# Fitting an antibody to an ArnR1-like winged helix domain

How can one antibody surface satisfy both greasy and charged groups? On this ArnR1-like winged helix-turn-helix protein from Thermoprotei, the site mixes helices bearing phenylalanine and leucines with acidic and basic side chains and polar loops. Covering the first kind of group must not leave the others buried without partners.

Target: MKKRSRARIVYDILNHLAFRGSTTITGVSYIARMPYDRAEELVMDLEKRGLVRITKTESGRIVSITDKGLKALEDLEKAIKILEKLGLDTT

Starting antibody: VH: QVQLVQSGAEVKKPGASVKVSCKASGYTFPTYPFNWVRQAPGQGLEWIGVILPYLSRTWLDQKFKDRVTITVDKSTSTAYMELSSLRSEDTAVYYCARLYNNYQGLSYWGQGTLVTVSS VL: EIVLTQSPATLSLSPGERATLSCRASESVIKAGEIRLNWFQQKPGQPPKLLIHAAQIRASGVPSRFSGSGSGTDFTLTISSLEPEDFAVYFCQQDKSRIWTFGGGTKVEIK

A model of the two together, with the target as the first chain:
Amino acid sequence: MKKRSRARIVYDILNHLAFRGSTTITGVSYIARMPYDRAEELVMDLEKRGLVRITKTESGRIVSITDKGLKALEDLEKAIKILEKLGLDTT
Amino acid sequence: QVQLVQSGAEVKKPGASVKVSCKASGYTFPTYPFNWVRQAPGQGLEWIGVILPYLSRTWLDQKFKDRVTITVDKSTSTAYMELSSLRSEDTAVYYCARLYNNYQGLSYWGQGTLVTVSS
Amino acid sequence: EIVLTQSPATLSLSPGERATLSCRASESVIKAGEIRLNWFQQKPGQPPKLLIHAAQIRASGVPSRFSGSGSGTDFTLTISSLEPEDFAVYFCQQDKSRIWTFGGGTKVEIK
Repeated sequence: MKKRSRARIVYDILNHLAFRGSTTITGVSYIARMPYDRAEELVMDLEKRGLVRITKTESGRIVSITDKGLKALEDLEKAIKILEKLGLDTT
Repeated sequence: QVQLVQSGAEVKKPGASVKVSCKASGYTFPTYPFNWVRQAPGQGLEWIGVILPYLSRTWLDQKFKDRVTITVDKSTSTAYMELSSLRSEDTAVYYCARLYNNYQGLSYWGQGTLVTVSS
Repeated sequence: EIVLTQSPATLSLSPGERATLSCRASESVIKAGEIRLNWFQQKPGQPPKLLIHAAQIRASGVPSRFSGSGSGTDFTLTISSLEPEDFAVYFCQQDKSRIWTFGGGTKVEIK
């Protein structure tokens, strides 16, 4: 079993949010394949960087993507494509 | 309130093209995916494609890849779907729909645009 | 591509009766721990209206007589006691993938 790089994990999270609008911290833990506490730390780091927004609702904390997060997703996708064209490991 | 308002009904001949518009209001337009769905008279719903407006990135059902172009104009908060090489079986009501927020249970649909293709 | 098969095609019932509608997916519709199966109601001349998302969660403003259940591939929409406004066509829809697919629909009509 290969472990994904942090860049690939962040890409997978942002890509999911771009298509789905939002998720929960539990949803992030599934996408990232992390225990809840580690996923929570990652989400808080992404919010500190301005890539996601955390909103409290009756259902719990909802994670959604920001405009800066959408730009980061675009940049990450371009970088991944470049690495794939060069035959480099993008996992 | 979120609203999706579509352009009016169109009558076209086989071989022509049609461009349906969908103007969004009541939210920050480029944030949410924008879907197109059609429904032939008396038939079920058929998904056409989706665009991420911010990235201008599209995915289309394989059936439509060569005939459909989906675009957005961020300055007017309007999405467009253009279908070329029209056939009689393209007669349908065309809907735009915004991706719902799964955790709030919301979805928004335009009122529909009837496109009639007749010789 | 995920095929959704709805049954029955038509359900003829009277007001006050219980309606049970089935949707089967050709593969699991679970992604990121969430069931990606939705139910829509459509009346003539109107766009579809979201009733149920995540297989079992009622959308905003949907009456409690509507309920959804199911797992991975087998799903059920139940209307506990039909009201006159409930006679319509009902579609299941999946959004597990980028590509949406719809079931063929179940028409609930007055007997």

Numbering runs sequentially along each chain, and antibody residues are marked heavy or light. All structures and binding effects here are computed, and only experiments could confirm them. Each variant is compared with the current lead, initially the starting antibody.

## 1. Light D95E

Light D95 has a backbone hydrogen bond with target R20. What does a longer acid do? The variant ranks about the same and is set aside. E95 forms a salt bridge with R20, apparently an even trade for the old bond.

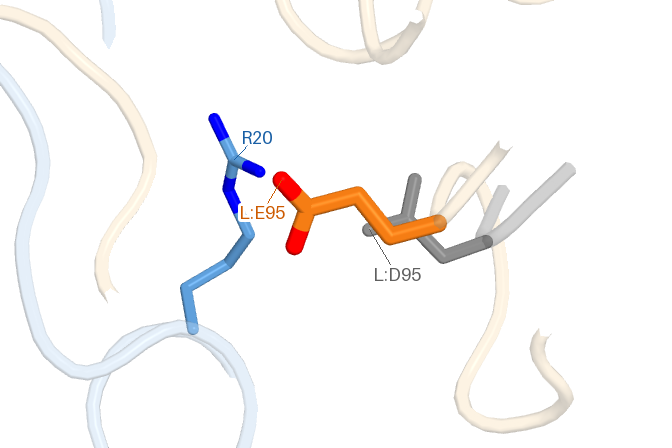
Light D95E near target R20, with the old side chain gray, the new one orange and target residues blue. In every panel, a dashed line is a polar contact in that particular model; the text goes by what most predictions agree on, which may be fewer bonds.

## 2. Heavy Y100F and Y103R

Heavy Y100 grazes target R20, while heavy Y103 rests on T24 and I62. How do phenylalanine and arginine compare? The ranking hardly moves, and the lead stays. F100 packs against G21 and R103 keeps only T24, so a gain may offset a loss.

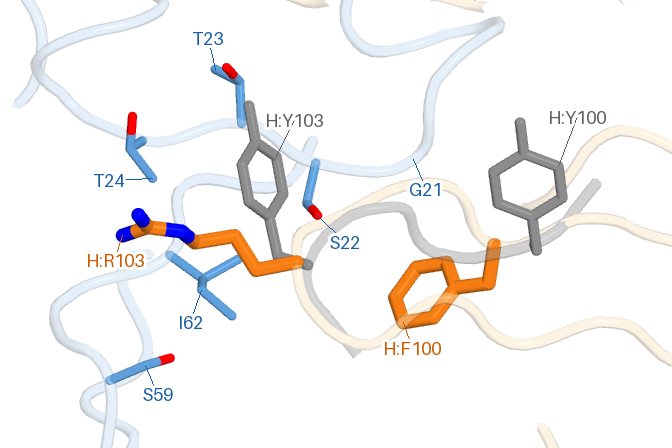
Heavy Y100F and Y103R with target G21, T24 and I62.

## 3. Heavy S56G and L99F

Neither heavy S56 nor heavy L99 steadily touches the target. Does changing them matter? Predicted affinity is essentially unchanged, and neither mutation is kept. The new residues make no lasting contact either, which probably explains it.

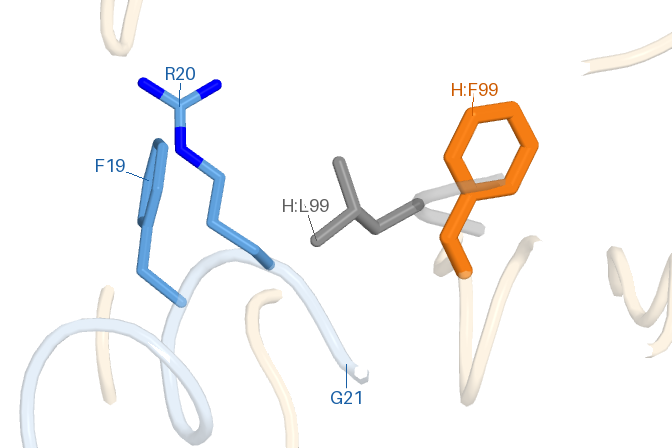
Heavy L99F with target F19, R20 and G21.

## 4. Heavy T31Q

Heavy T31 only brushes target D67. What comes of a longer polar side chain? This variant ranks level with the current lead, which stays. Q31 hydrogen-bonds to the target's I65 backbone and packs on L70, perhaps just repaying the cost of shedding water.

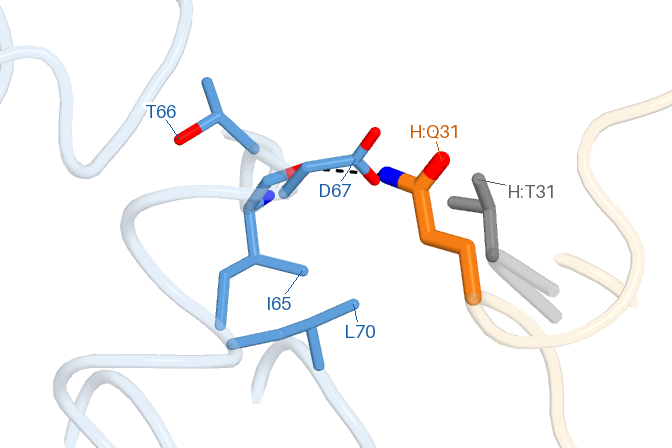
Heavy T31Q with target I65, D67 and L70.

## 5. Heavy W59R

Heavy W59 lies against target F19. What if arginine replaces the ring? Little change in affinity is expected, so W59 remains. R59 still touches F19 but brings positive charge near R20, a repulsion that new contacts elsewhere may balance.

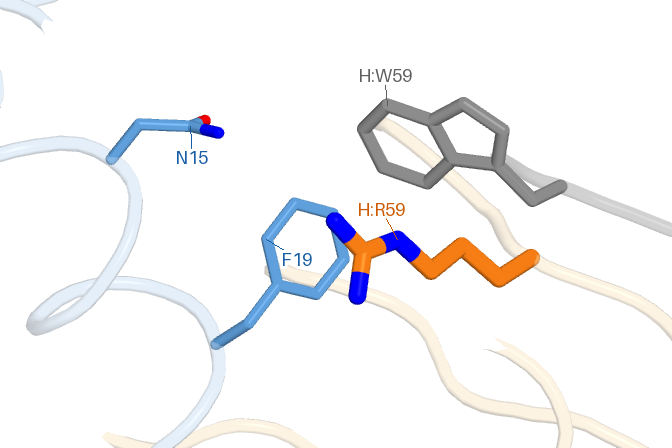
Heavy W59R with target N15 and F19.

## 6. Heavy Y54M and light D95T

Heavy Y54 packs on target L70 and K71, and light D95 has its backbone bond with R20. How does replacing both fare? The variant ranks worse and is dropped. Its placement on the target is too uncertain to read contacts from, and neither mutation can be singled out.

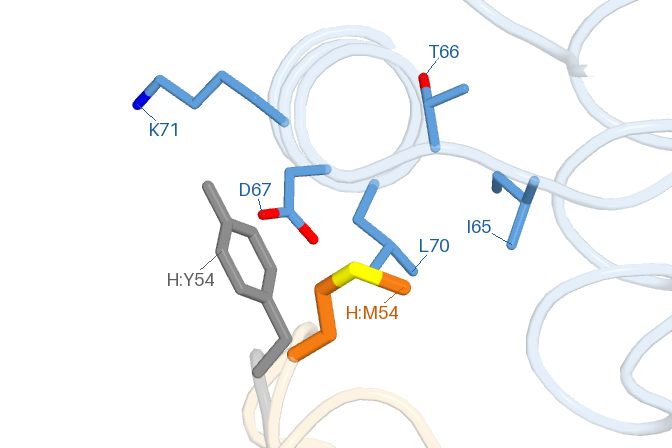
Heavy Y54M, with the variant laid onto the earlier pose, near target L70 and K71.

## 7. Heavy P30R and P33L

Heavy P30 skims target L70, and heavy P33 sits on F19. What follows from exchanging both prolines? The pair is expected to enhance affinity and gives a new lead.

R30 forms a salt bridge with target D67, while L33 stays on F19. Heavy N102 gains a backbone-to-backbone hydrogen bond with S22, and light E34 a hydrogen bond with T24, though light A32 leaves I31. Charge pairing and a resettled interface may both help, but the mutations cannot be credited separately.

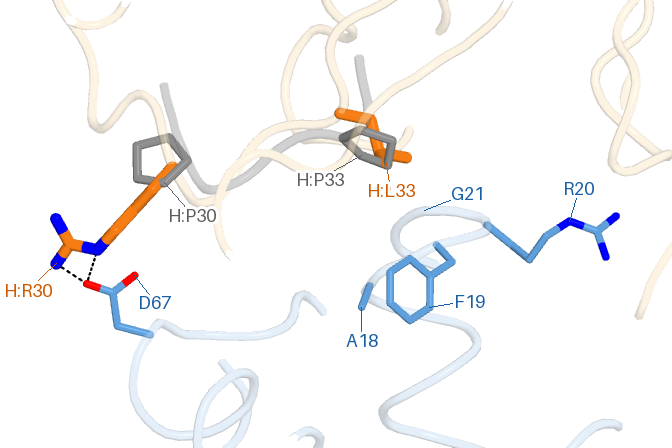
Heavy P30R and P33L with target F19 and D67.

## 8. Heavy L55F

Heavy L55 now touches target F19 and E74. How does an aromatic ring do here? It ranks better, and F55 joins the lead. The ring keeps both contacts and adds L70 and L73, probably covering the hydrophobic patch between the helices more fully.

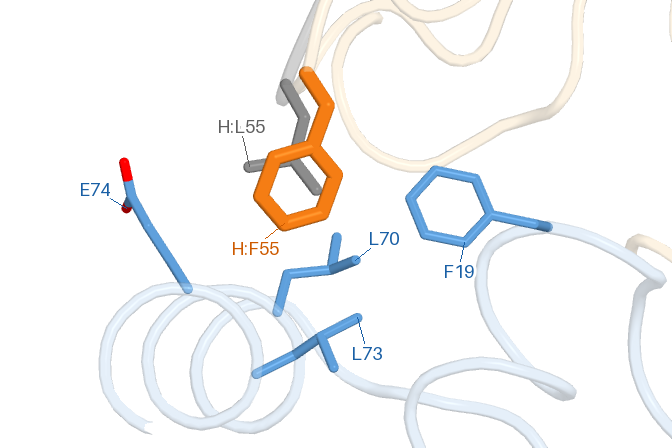
Heavy L55F with target F19, L70, L73 and E74.

## 9. Heavy T31L and F34L

By now heavy T31 packs on target D67 and L70, whereas heavy F34 has no stable contact. What do two leucines bring? They are expected to enhance affinity, and both are carried forward. L31 touches only D67 and L34 still has no partner, so the contacts do not explain the gain.

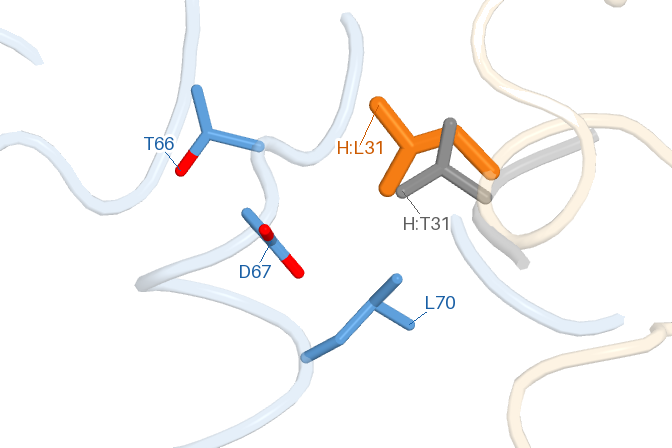
Heavy T31L with target T66, D67 and L70.

## 10. Heavy Q104S

Heavy Q104 makes only a glancing contact with target T57. Does its length matter? Shortening it is expected to reduce affinity, so Q104 stays. S104 has no steady partner, heavy N102 and Y103 lose their contacts with S22, and light A32 leaves Y30. The glutamine may support the shape of its loop, CDR-H3.

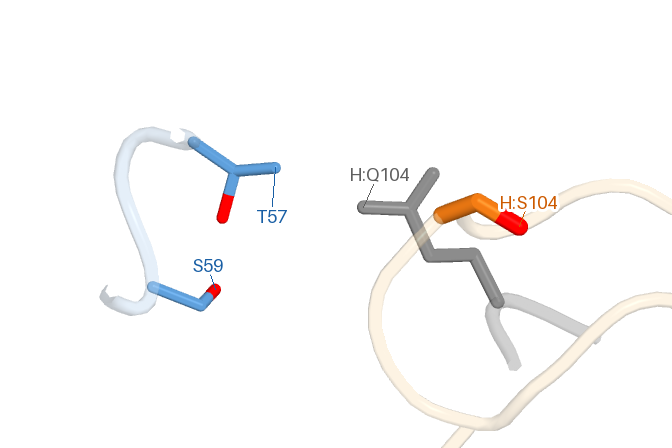
Heavy Q104S with target T57 and S59.

## 11. Heavy Y54M and N102F

Heavy Y54 rests on target L70, and heavy N102 bonds backbone to backbone with S22. What happens with methionine and phenylalanine? The variant ranks far worse and is discarded.

M54 packs on D67 and L70, but F102 merely grazes R20 and S22. The antibody shifts, pulling heavy L52 off A18 and heavy F55 and R57 off F19, while light R36 approaches the like-charged R20. Losing the backbone bond could contribute, although either mutation might be responsible.

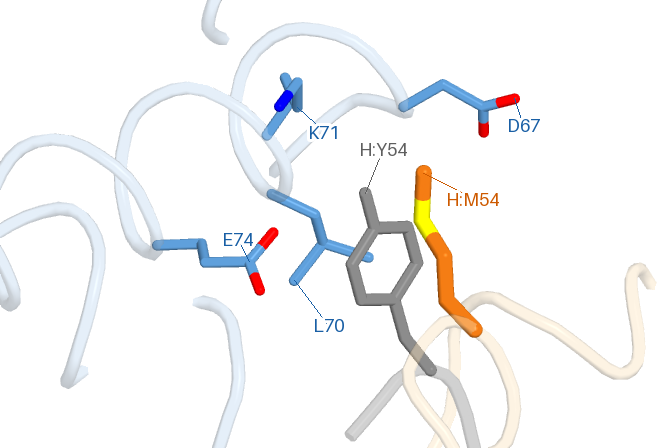
Heavy Y54M with target D67, L70, K71 and E74.

## 12. Heavy L52M

Heavy L52 contacts target A18 and F19. How does an unbranched side chain compare? Methionine ranks better and enters the lead. M52 keeps F19 and trades A18 for L70, suggesting that its flexible reach helps span the two helices. Heavy Y54 also gains contact with E74, and light I57 with E58.

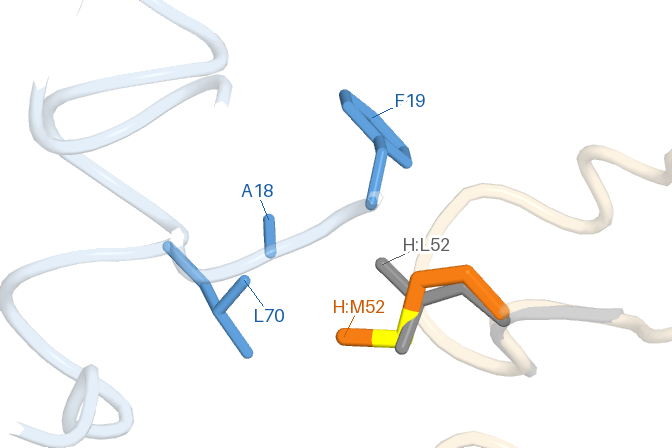
Heavy L52M with target A18, F19 and L70.

## 13. Light G33S

Light G33 hardly touches target Y30. What does a hydroxyl change? The ranking holds steady, and glycine is retained. S33 hydrogen-bonds to Y30, but that bond may be worth little more than the ones to water it replaces.

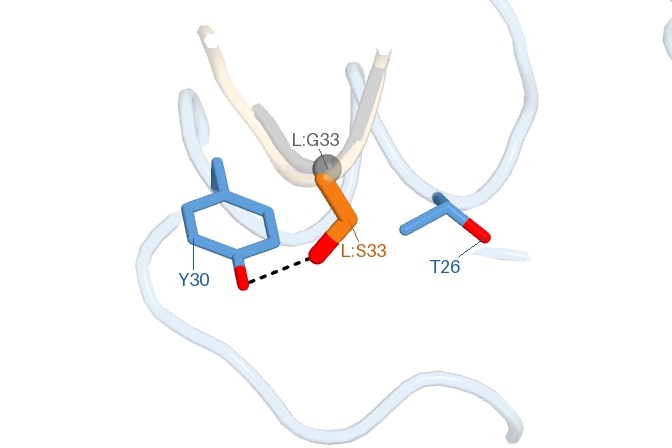
Light G33S with target T26 and Y30.

## 14. Heavy R30Y and M52L

Heavy R30 pairs with target D67, and heavy M52 spans F19 and L70. What about tyrosine at the first position and leucine again at the second? Together they are expected to reduce affinity, and the lead stands.

Y30 of the heavy chain packs on D67 and hydrogen-bonds to it without a salt bridge, while L52 returns to A18 and F19. Leucine has already ranked below methionine here, so the tyrosine's share is unclear.

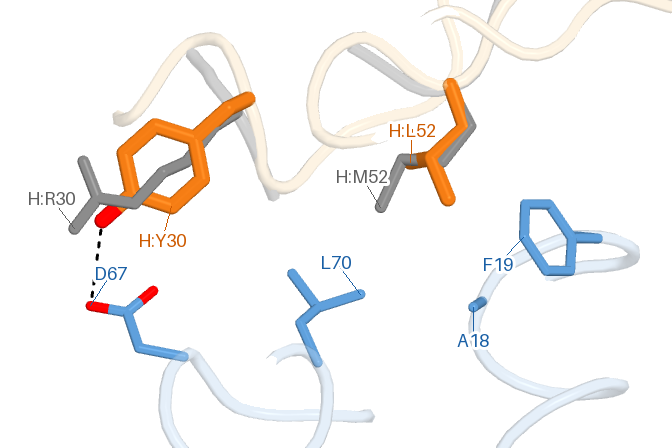
Heavy R30Y and M52L with target A18, F19, D67 and L70.

## 15. Heavy N101S and light G33S

Heavy N101 has a backbone hydrogen bond with target S22, and light G33 lies just within reach of Y30. How do two serines fare? This variant ranks far worse and is not kept.

S33 packs on Y30, but S101 has no steady contact. Heavy N102 and Y103 also lose S22, and heavy R57 leaves F19. Since G33S alone is neutral, N101S is the likelier cause, perhaps by unsettling CDR-H3.

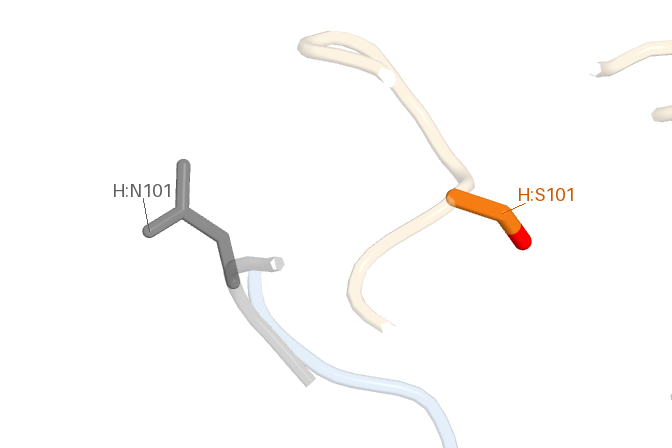
Heavy N101S, with the old antibody laid onto the new pose and no target residue close enough to draw.

## 16. Heavy Y54S and N101L

Heavy Y54 packs on target L70 and E74 and hydrogen-bonds to E74, while heavy N101 holds S22. What do serine and leucine do in their places? They are expected to reduce affinity sharply, so the lead is unchanged. No reliable pose emerges. Losing the ring or the asparagine could each matter, and this variant cannot separate them.

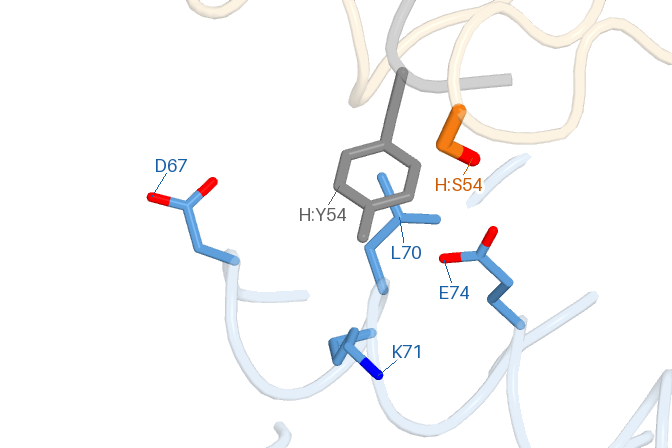
Heavy Y54S with target D67, L70, K71 and E74.

## What the predictions favor

The best design is variant 12, carrying heavy P30R, T31L, P33L, F34L, L52M and L55F. It ranks far better than the start, with a confidently modelled interface.

Final antibody: VH: QVQLVQSGAEVKKPGASVKVSCKASGYTFRLYLLNWVRQAPGQGLEWIGVIMPYFSRTWLDQKFKDRVTITVDKSTSTAYMELSSLRSEDTAVYYCARLYNNYQGLSYWGQGTLVTVSS VL: EIVLTQSPATLSLSPGERATLSCRASESVIKAGEIRLNWFQQKPGQPPKLLIHAAQIRASGVPSRFSGSGSGTDFTLTISSLEPEDFAVYFCQQDKSRIWTFGGGTKVEIK

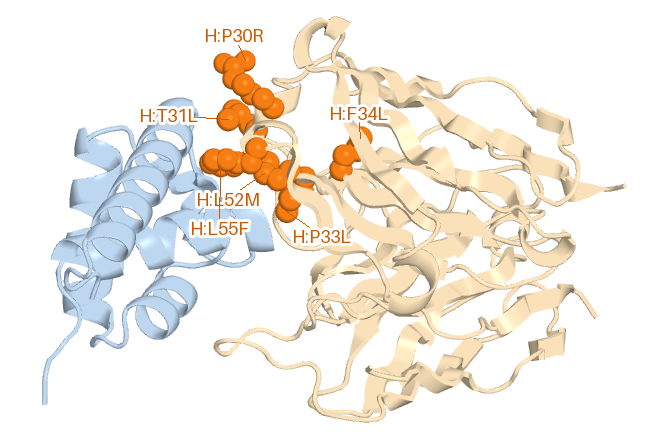
The final complex, with the target pale blue, the antibody pale orange and the mutated side chains as orange spheres.

The predictions favor broad hydrophobic cover over target F19, L70 and L73. Single mutations support an aromatic ring at heavy 55 and methionine at heavy 52, with heavy L31, L33, Y54 and W59 completing the surface. Around it, the target's acids meet complementary partners: heavy R30 for D67, heavy R57 for E77, and heavy Y54's hydrogen bond for E74.

At the target's S22 loop, the predictions favor keeping heavy N101 and N102 with their backbone bonds, alongside Y103 and Q104. Avoid shrinking heavy 101 or 104, and be wary of replacing heavy Y54 or N102: every such variant ranks worse, although only Q104 is changed alone. Extra polar contacts to target R20, Y30 or the I65 backbone bring no predicted gain by themselves.